Biochemist: The target is an HTH tetR-type domain-containing protein: MPESVAPPALGLRDRKRIETRHRIAEAARSLALENDIDHTTIEQVAARADISPRTFFNYFESKEDAVLGHTELDLSPEALDAHLRTVAGEPAAQAVVDLAFLVFGETFGDERERLARKELIVRFPQLMRRQVSRMTTVAEAMTGAVRTVLERDPAWGPEAATAQAAEMLLGMVMTALRSAARHEGSDPDEVRSRVVALMRDTAARIAAG

The starting design is a 73-residue minibinder: GYEALRERLKDPQVFQDSVIDFLREKLPEEPVDEELEERIRKLLRSPFYPALLYIFKGARPVDFLADRILRHA

Predicted complex (target, then binder):
Amino acid sequence: MPESVAPPALGLRDRKRIETRHRIAEAARSLALENDIDHTTIEQVAARADISPRTFFNYFESKEDAVLGHTELDLSPEALDAHLRTVAGEPAAQAVVDLAFLVFGETFGDERERLARKELIVRFPQLMRRQVSRMTTVAEAMTGAVRTVLERDPAWGPEAATAQAAEMLLGMVMTALRSAARHEGSDPDEVRSRVVALMRDTAARIAAG
Amino acid sequence: GYEALRERLKDPQVFQDSVIDFLREKLPEEPVDEELEERIRKLLRSPFYPALLYIFKGARPVDFLADRILRHA
């Protein structure tokens, strides 16, 4: 097999990258709590995380991003288009579920990380603004991608494939995903199947009412 | 107290106003113009927002703003 398509080697590299990102984020958060974010430098974060400053920039564009611990989401047109090709031909609801897994499927934080981020965002308004801005960008990119799914689905067509419809479907899928992932642990295939089933059951009940 | 503020912030309009007011008050050098305000309000009332908050491992906004109001007052 070509080296570039060897699943175990790629999975191991991805796991180590994720682990390193978490170490850097934890170092950045600890330093910001200790010394104020304005007095936290990338050199300090790198030293605390046991990496070089150059390595820091492989993971984050700024210390603020590191403090927020943003999961690396590749929302470039090229990455989104690749995902859209992967889900092409599926019924729209299934395609949106699979798209959400392709984009968001890797990480759910623990409660302690969430509480530490809360304190930092309360203390440093620039962190709140950066998180809100990031979420706005992600929501707009994902809504656009879902709109493309709807436009391509014969049951929907261009007239029904509005931004509002895309937002509603994406919201339903992500709500189901969050609910299913929280209750059952982390088997992605089981979570995905439960999300699809939940959406179909809910839609059927709404139609009957 | 804290619980009363949390209850007020559960009103979606009060919550949206509070986020915008906080950013304008505490970051005057990074203005929230009409276009950005509209994008933020759209995000905050979107059914997608709670899932994004979960994915980004962020603080729940009701708890965050109640803490901020009590600490700042």
């Amino acid at each position: 097999m070509p080296e570039s398509v060897a699943p175990p080697a790629l999975g191991l590299r991805d796991r180590k990258r994720i682990e390193t990102r978490h170490r850097i984020a934890e170092a950045a958060r600890s330093l910001a709590l200790e010394n104020d974010i304005d007095h936290t430098t990338i050199e300090q974060v790198a030293a605390r995380a046991d990496i070089s400053p150059r390595t820091f920039f492989n993971y984050f564009e700024s210390k603020e991003d590191a403090v927020l611990g943003h999961t690396e989401l590749d929302l470039s047109p090229e990455a989104l288009d690749a995902h859209l090709r992967t889900v092409a031909g599926e019924p729209a609801a299934q395609a949106v579920v699979d798209l959400a897994f392709l984009v968001f499927g890797e990480t759910f934080g623990d409660e302690r990380e969430r509480l530490a981020r809360k304190e930092l965002i309360v203390r440093f308004p620039q962190l709140m603004r950066r998180q809100v801005s990031r979420m706005t960008t992600v929501a707009e990119a994902m809504t656009g991608a879902v709109r493309t799914v709807l436009e391509r689905d014969p049951a929907w067509g261009p007239e029904a494939a509005t931004a509002q419809a895309a937002e509603m479907l994406l919201g339903m899928v992500m709500t189901a995903l969050r609910s299913a992932a929280r209750h059952e642990g982390s088997d992605p295939d089981e979570v995905r199947s439960r999300v699809v089933a939940l959406m179909r059951d809910t839609a059927a009940r709404i139609a009957a009412g | 107290g804290y619980e009363a503020l949390r209850e007020r912030l559960k009103d979606p309009q009060v919550f949206q106003d509070s986020v915008i007011d906080f950013l304008r008050e505490k970051l005057p050098e990074e203005p929230v113009d009409e276009e950005l305000e509209e994008r933020i309000r759209k995000l905050l009332r979107s059914p997608f927002y709670p899932a994004l908050l979960y994915i980004f491992k962020g603080a729940r906004p009701v708890d965050f703003l109640a803490d901020r109001i009590l600490r700042h007052a």

How does it sit?

Structural biologist: Each outcome is judged from a predicted interface, so structures and rankings alike are computed, not measured. Binder helix 2 and the following loop lie against target P125, M128 and R129. Helix 3 pairs with target E140 and E167, helix 4 covers a hydrophobic patch around target F104, M135 and M174, and helix 5 rests on target V122. Residues numbered above 100 are the target's; the others we discuss are the binder's.

Biochemist: What do L27V, L52A and R71E do in trial 1?

Structural biologist: Loop residue L27 touches target P125, Q126 and R129, L52 meets F104 and M135, and R71 rests on V122. The variant ranks far better and becomes the current lead. V27 and E71 keep those partners, A52 makes only light contact, and binder V32, I55 and H72 gain contacts. Smaller side chains may let the binder settle closer, but no single mutation can be credited.

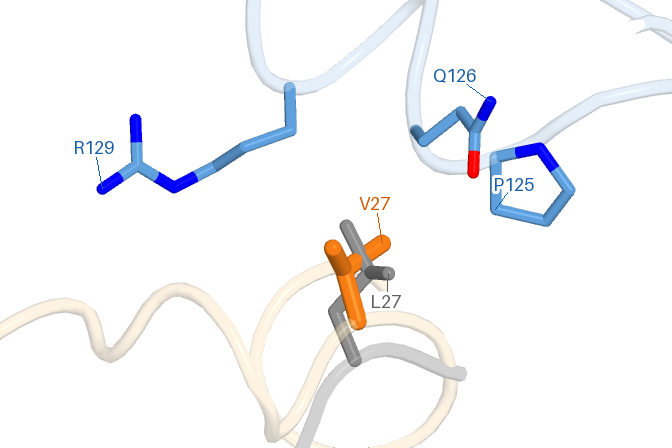
L27V beside target P125, Q126 and R129, with the old side chain gray, the new one orange and target residues blue. Here and below, any dashes link polar atoms that lie close in one sampled model; the description keeps to bonds found in a majority of the models.

Biochemist: And R39Q in trial 2?

Structural biologist: R39, on helix 3, lies against target T136 and forms a salt bridge with E140. Glutamine comes out far behind, with no reliable placement of the binder. Losing the charge pair is a plausible cause.

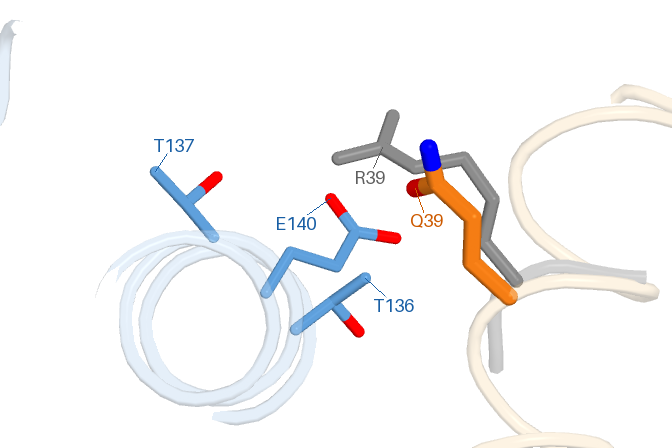
R39Q, overlaid on the earlier pose, near target T136, T137 and E140.

Biochemist: Trial 3 is H72R. What happens?

Structural biologist: H72, on helix 5, hydrogen-bonds to the backbone of target V122 and R123 and touches P125. The ranking is about the same, so histidine stays. Arginine finds no lasting partner, suggesting those hydrogen bonds are dispensable.

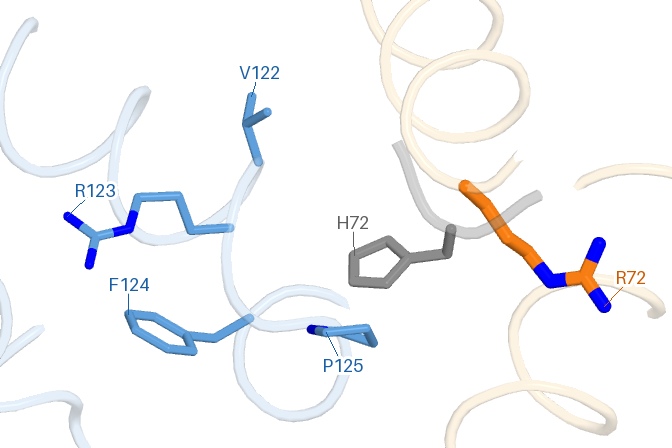
H72R near target V122, R123, F124 and P125.

Biochemist: What about P47T, F48T and A51D in trial 4?

Structural biologist: All lie on helix 4. P47 touches target G171, A51 touches M174, and F48 nestles among F104, V138, A139, M142, L170 and M174. This combination ranks far worse. The binder shifts, T47 loses steady contact, T48 keeps only L170, and D51 pairs with R178. That salt bridge probably cannot replace the lost hydrophobic packing, though the mutations' effects are not separable.

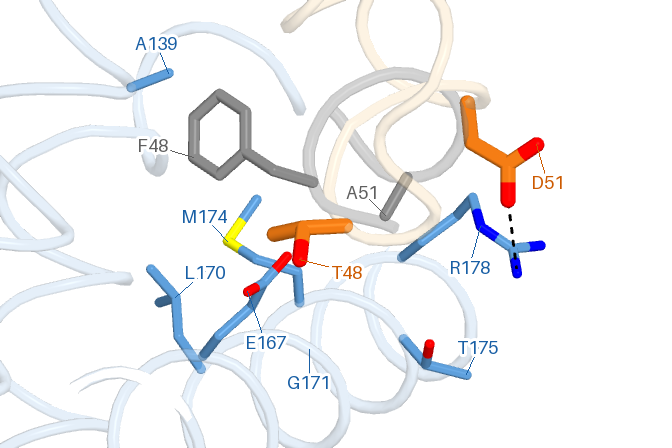
F48T and A51D among target A139, L170, M174 and R178.

Biochemist: How does F64I fare in trial 5?

Structural biologist: F64, on helix 5, lies across target K118, I121 and V122. Isoleucine comes out behind. It trades K118 for M128, and binder D67 loses its salt bridge to K118. The broad ring may cover this surface better than a short, branched side chain.

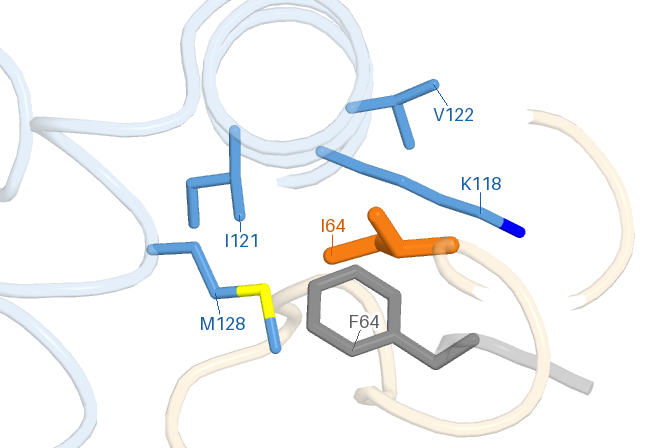
F64I beside target K118, I121, V122 and M128.

Biochemist: And R60E in trial 6?

Structural biologist: R60, in the loop after helix 4, has no consistent target partner. With glutamate the design ranks better and becomes the current lead. E60 forms salt bridges with target R178 and R182, and binder Y54 gains A181, although a few contacts elsewhere disappear. Placing a negative charge beside these arginines likely explains the gain.

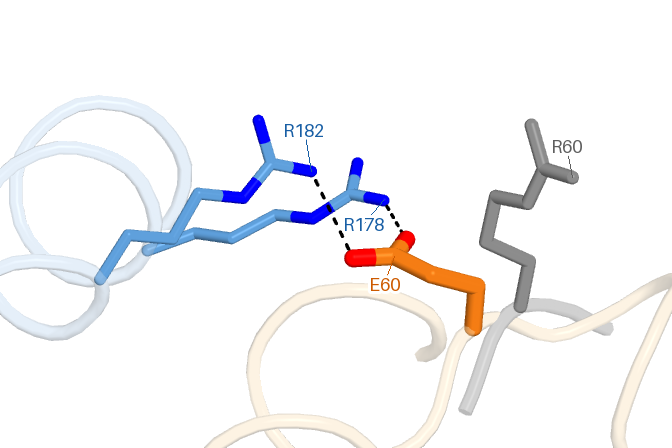
R60E with target R178 and R182.

Biochemist: What does G58K do in trial 7?

Structural biologist: G58, in the same loop, just grazes target R114. Lysine falls far behind in the prediction. It only brushes V122, the binder shifts, and binder K42 loses its salt bridge to target E167. A positive charge may be unwelcome near R114.

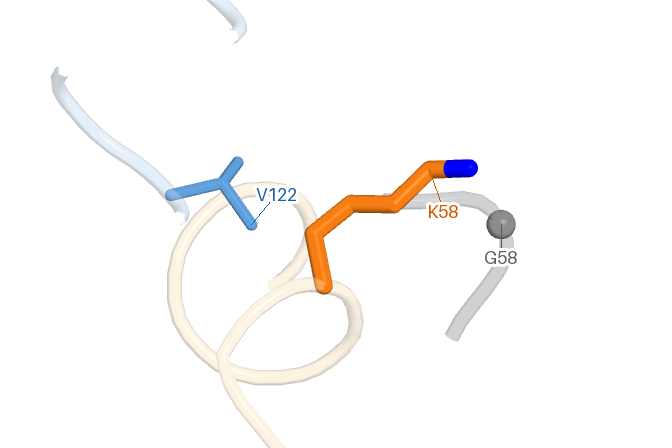
G58K near target V122, with the old binder overlaid on the new pose.

Biochemist: Trial 8 combines L23D, R39Y and L43S. What follows?

Structural biologist: L23 contacts target M128 and R129, R39 meets T136 and E140, and L43 touches M135. The variant ranks far worse, and its placement is too uncertain to read contacts from. Removing two hydrophobic side chains and a salt bridge probably undermines helices 2 and 3 together.

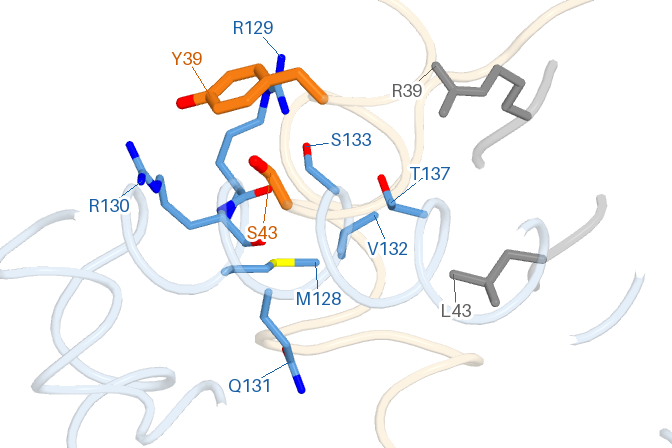
R39Y and L43S, overlaid on the earlier pose, near target V132, S133 and T137.

Biochemist: What about A51G in trial 9?

Structural biologist: The methyl group of A51 rests on target M174. Without it, the design ranks worse. Glycine only skims M174 and R178, so it likely costs some packing and may also loosen helix 4.

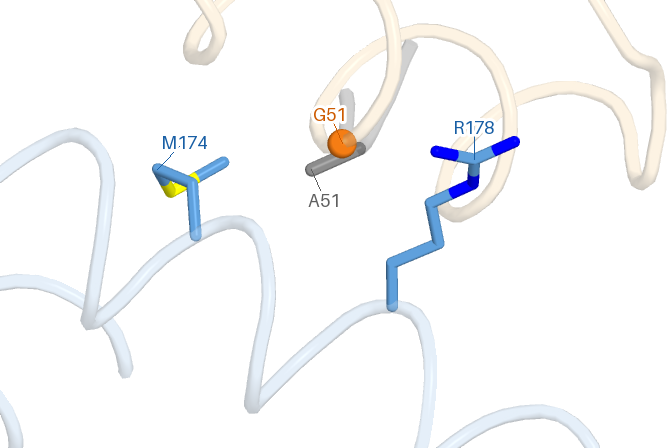
A51G beside target M174 and R178.

Biochemist: And L23D alone, in trial 10?

Structural biologist: L23, on helix 2, sits against target M128 and R129. Aspartate comes out far behind, with no dependable pose. Despite the nearby arginine, this position seems to need a hydrophobic side chain. This mutation could account for trial 8, leaving the effects of R39Y and L43S unknown.

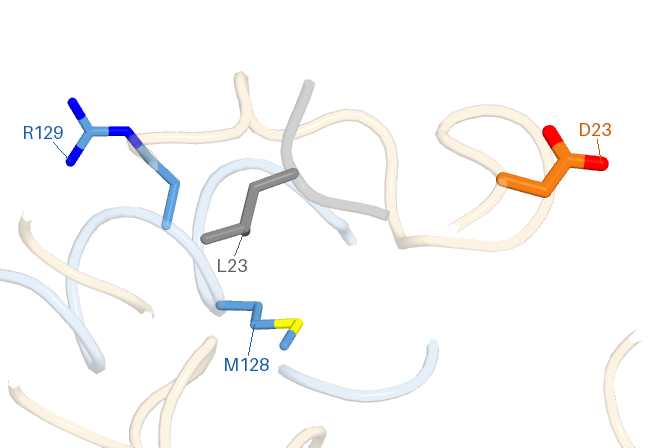
L23D, overlaid on the earlier pose, beside target M128 and R129.

Biochemist: How do E30N, P47L and R68M fare in trial 11?

Structural biologist: E30 touches target R129 and makes a backbone hydrogen bond with it, P47 meets G171, and R68 contacts I121, V122 and M128. Together the mutations rank far worse. The binder sits differently: N30 has no stable partner, L47 makes glancing contacts, and M68 lands on M174 and R178. The original arrangement seems disrupted, but any of the three could be responsible.

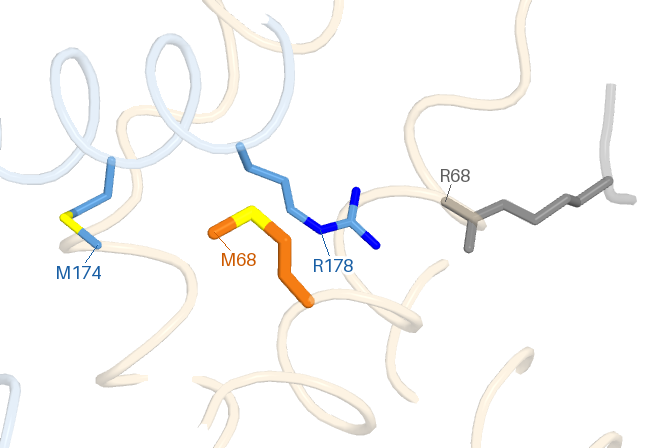
R68M near target M174 and R178, with the old binder overlaid on the new pose.

Biochemist: Trial 12 is F56I. What happens?

Structural biologist: F56, on helix 4, lies against target F104 and T107 and makes a backbone hydrogen bond with R117. The variant comes out roughly level, and phenylalanine stays. I56 touches its neighbors only lightly, while binder A59 and F64 lose contacts. The contacts don't explain why the ranking holds.

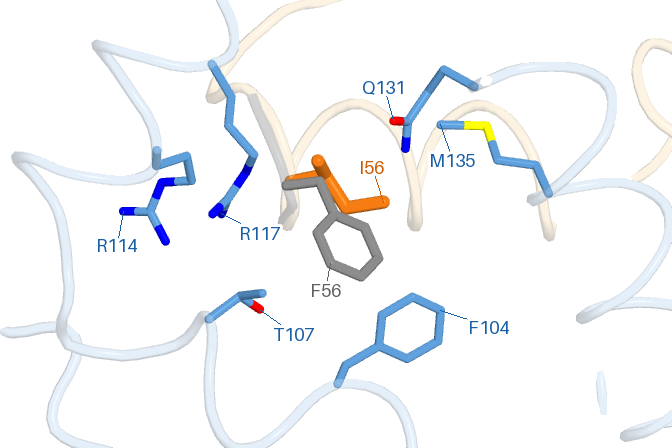
F56I among target F104, T107, R114, R117, Q131 and M135.

Biochemist: And V27G in trial 13?

Structural biologist: V27 sits against target P125, Q126 and R129. Glycine ranks far worse. It makes no sustained contact, though neighboring binder P28 picks up Q126 and R129. The loop probably needs a nonpolar side chain here to anchor it.

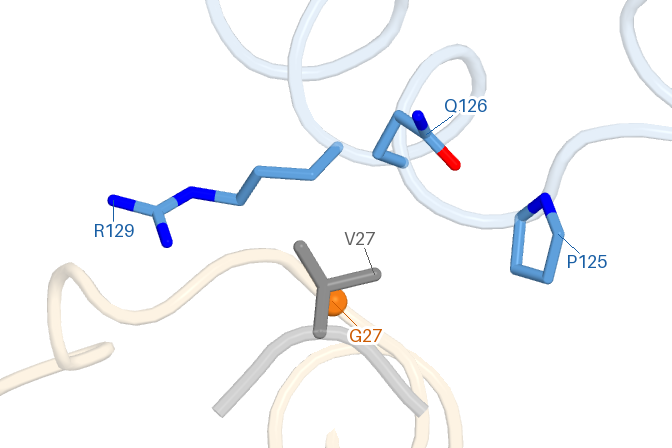
V27G beside target P125, Q126 and R129.

Biochemist: What does K57T do in trial 14?

Structural biologist: K57, ending helix 4, touches target R117, K118 and I121, with its positive charge close to that of R117. Threonine comes out ahead and joins the current lead. It keeps only K118, while binder F48 regains L170 and A52 gains M135. Relief of charge repulsion is the likely reason.

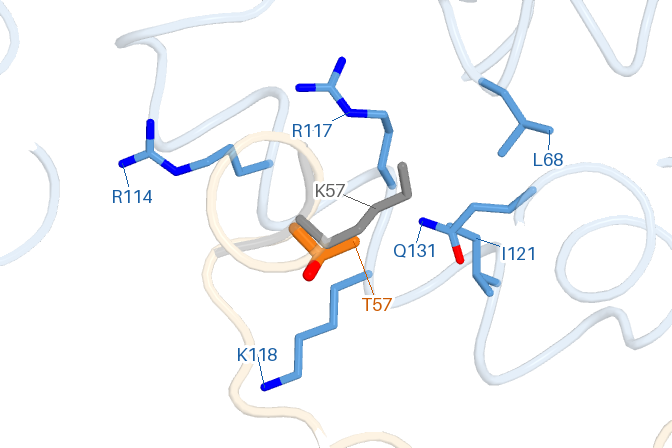
K57T near target R114, R117, K118 and I121.

Biochemist: What about F48W, G58Y and D67W in trial 15?

Structural biologist: F48 occupies the hydrophobic patch around target F104 and M174, G58 grazes R114, and D67 touches V122. The ranking is essentially unchanged, so none is kept. W48 retains its partners and adds M135, Y58 lies against R114 and L115, and W67 scarcely reaches V122. Positions 48 and 58 appear to accept larger aromatics, though gains and losses could cancel.

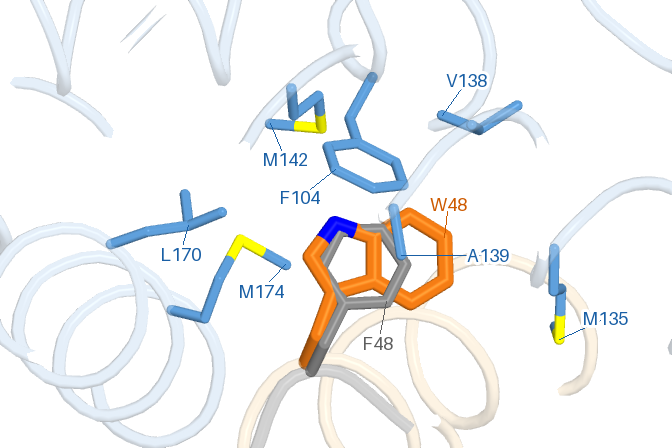
F48W among target F104, M135, V138, A139, M142, L170 and M174.

Biochemist: Which design is best overall?

Structural biologist: The lead from trial 14, carrying L27V, L52A, K57T, R60E and R71E. It ranks far better than the start, and its interface is confidently predicted. Its sequence is: GYEALRERLKDPQVFQDSVIDFLREKVPEEPVDEELEERIRKLLRSPFYPAALYIFTGAEPVDFLADRILEHA

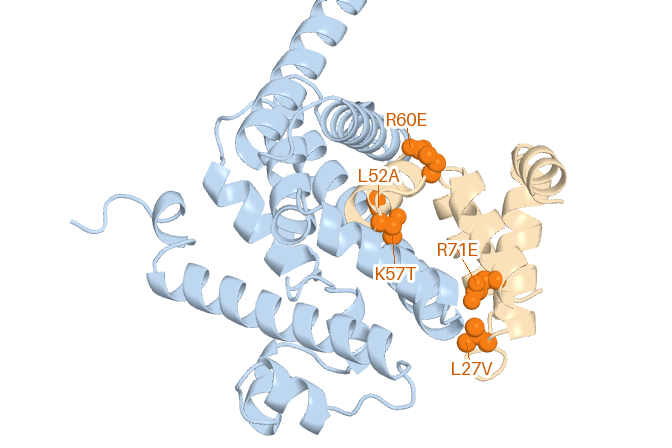
The final complex, with the target pale blue, the binder pale orange and side chains that differ from the start as orange spheres.

Biochemist: So what does this target want from a binder?

Structural biologist: The predictions favor hydrophobic anchors with matching charges around them. The anchors are leucine at binder position 23 and valine at 27 against target P125 to R129, alanine at 51 on M174, phenylalanine at 64 across K118, I121 and V122, and probably an aromatic at 48 in the patch around F104. For charge, they favor arginine at 39 facing target E140, glutamate at 60 facing R178 and R182, and a neutral residue such as threonine at 57 beside R117. Positions 56 and 72 look more forgiving.

They disfavor aspartate at 23, glycine at 27 or 51, losing the positive charge at 39, a polar face on helix 4, and lysine at 57 or 58, next to the target's own positive charges.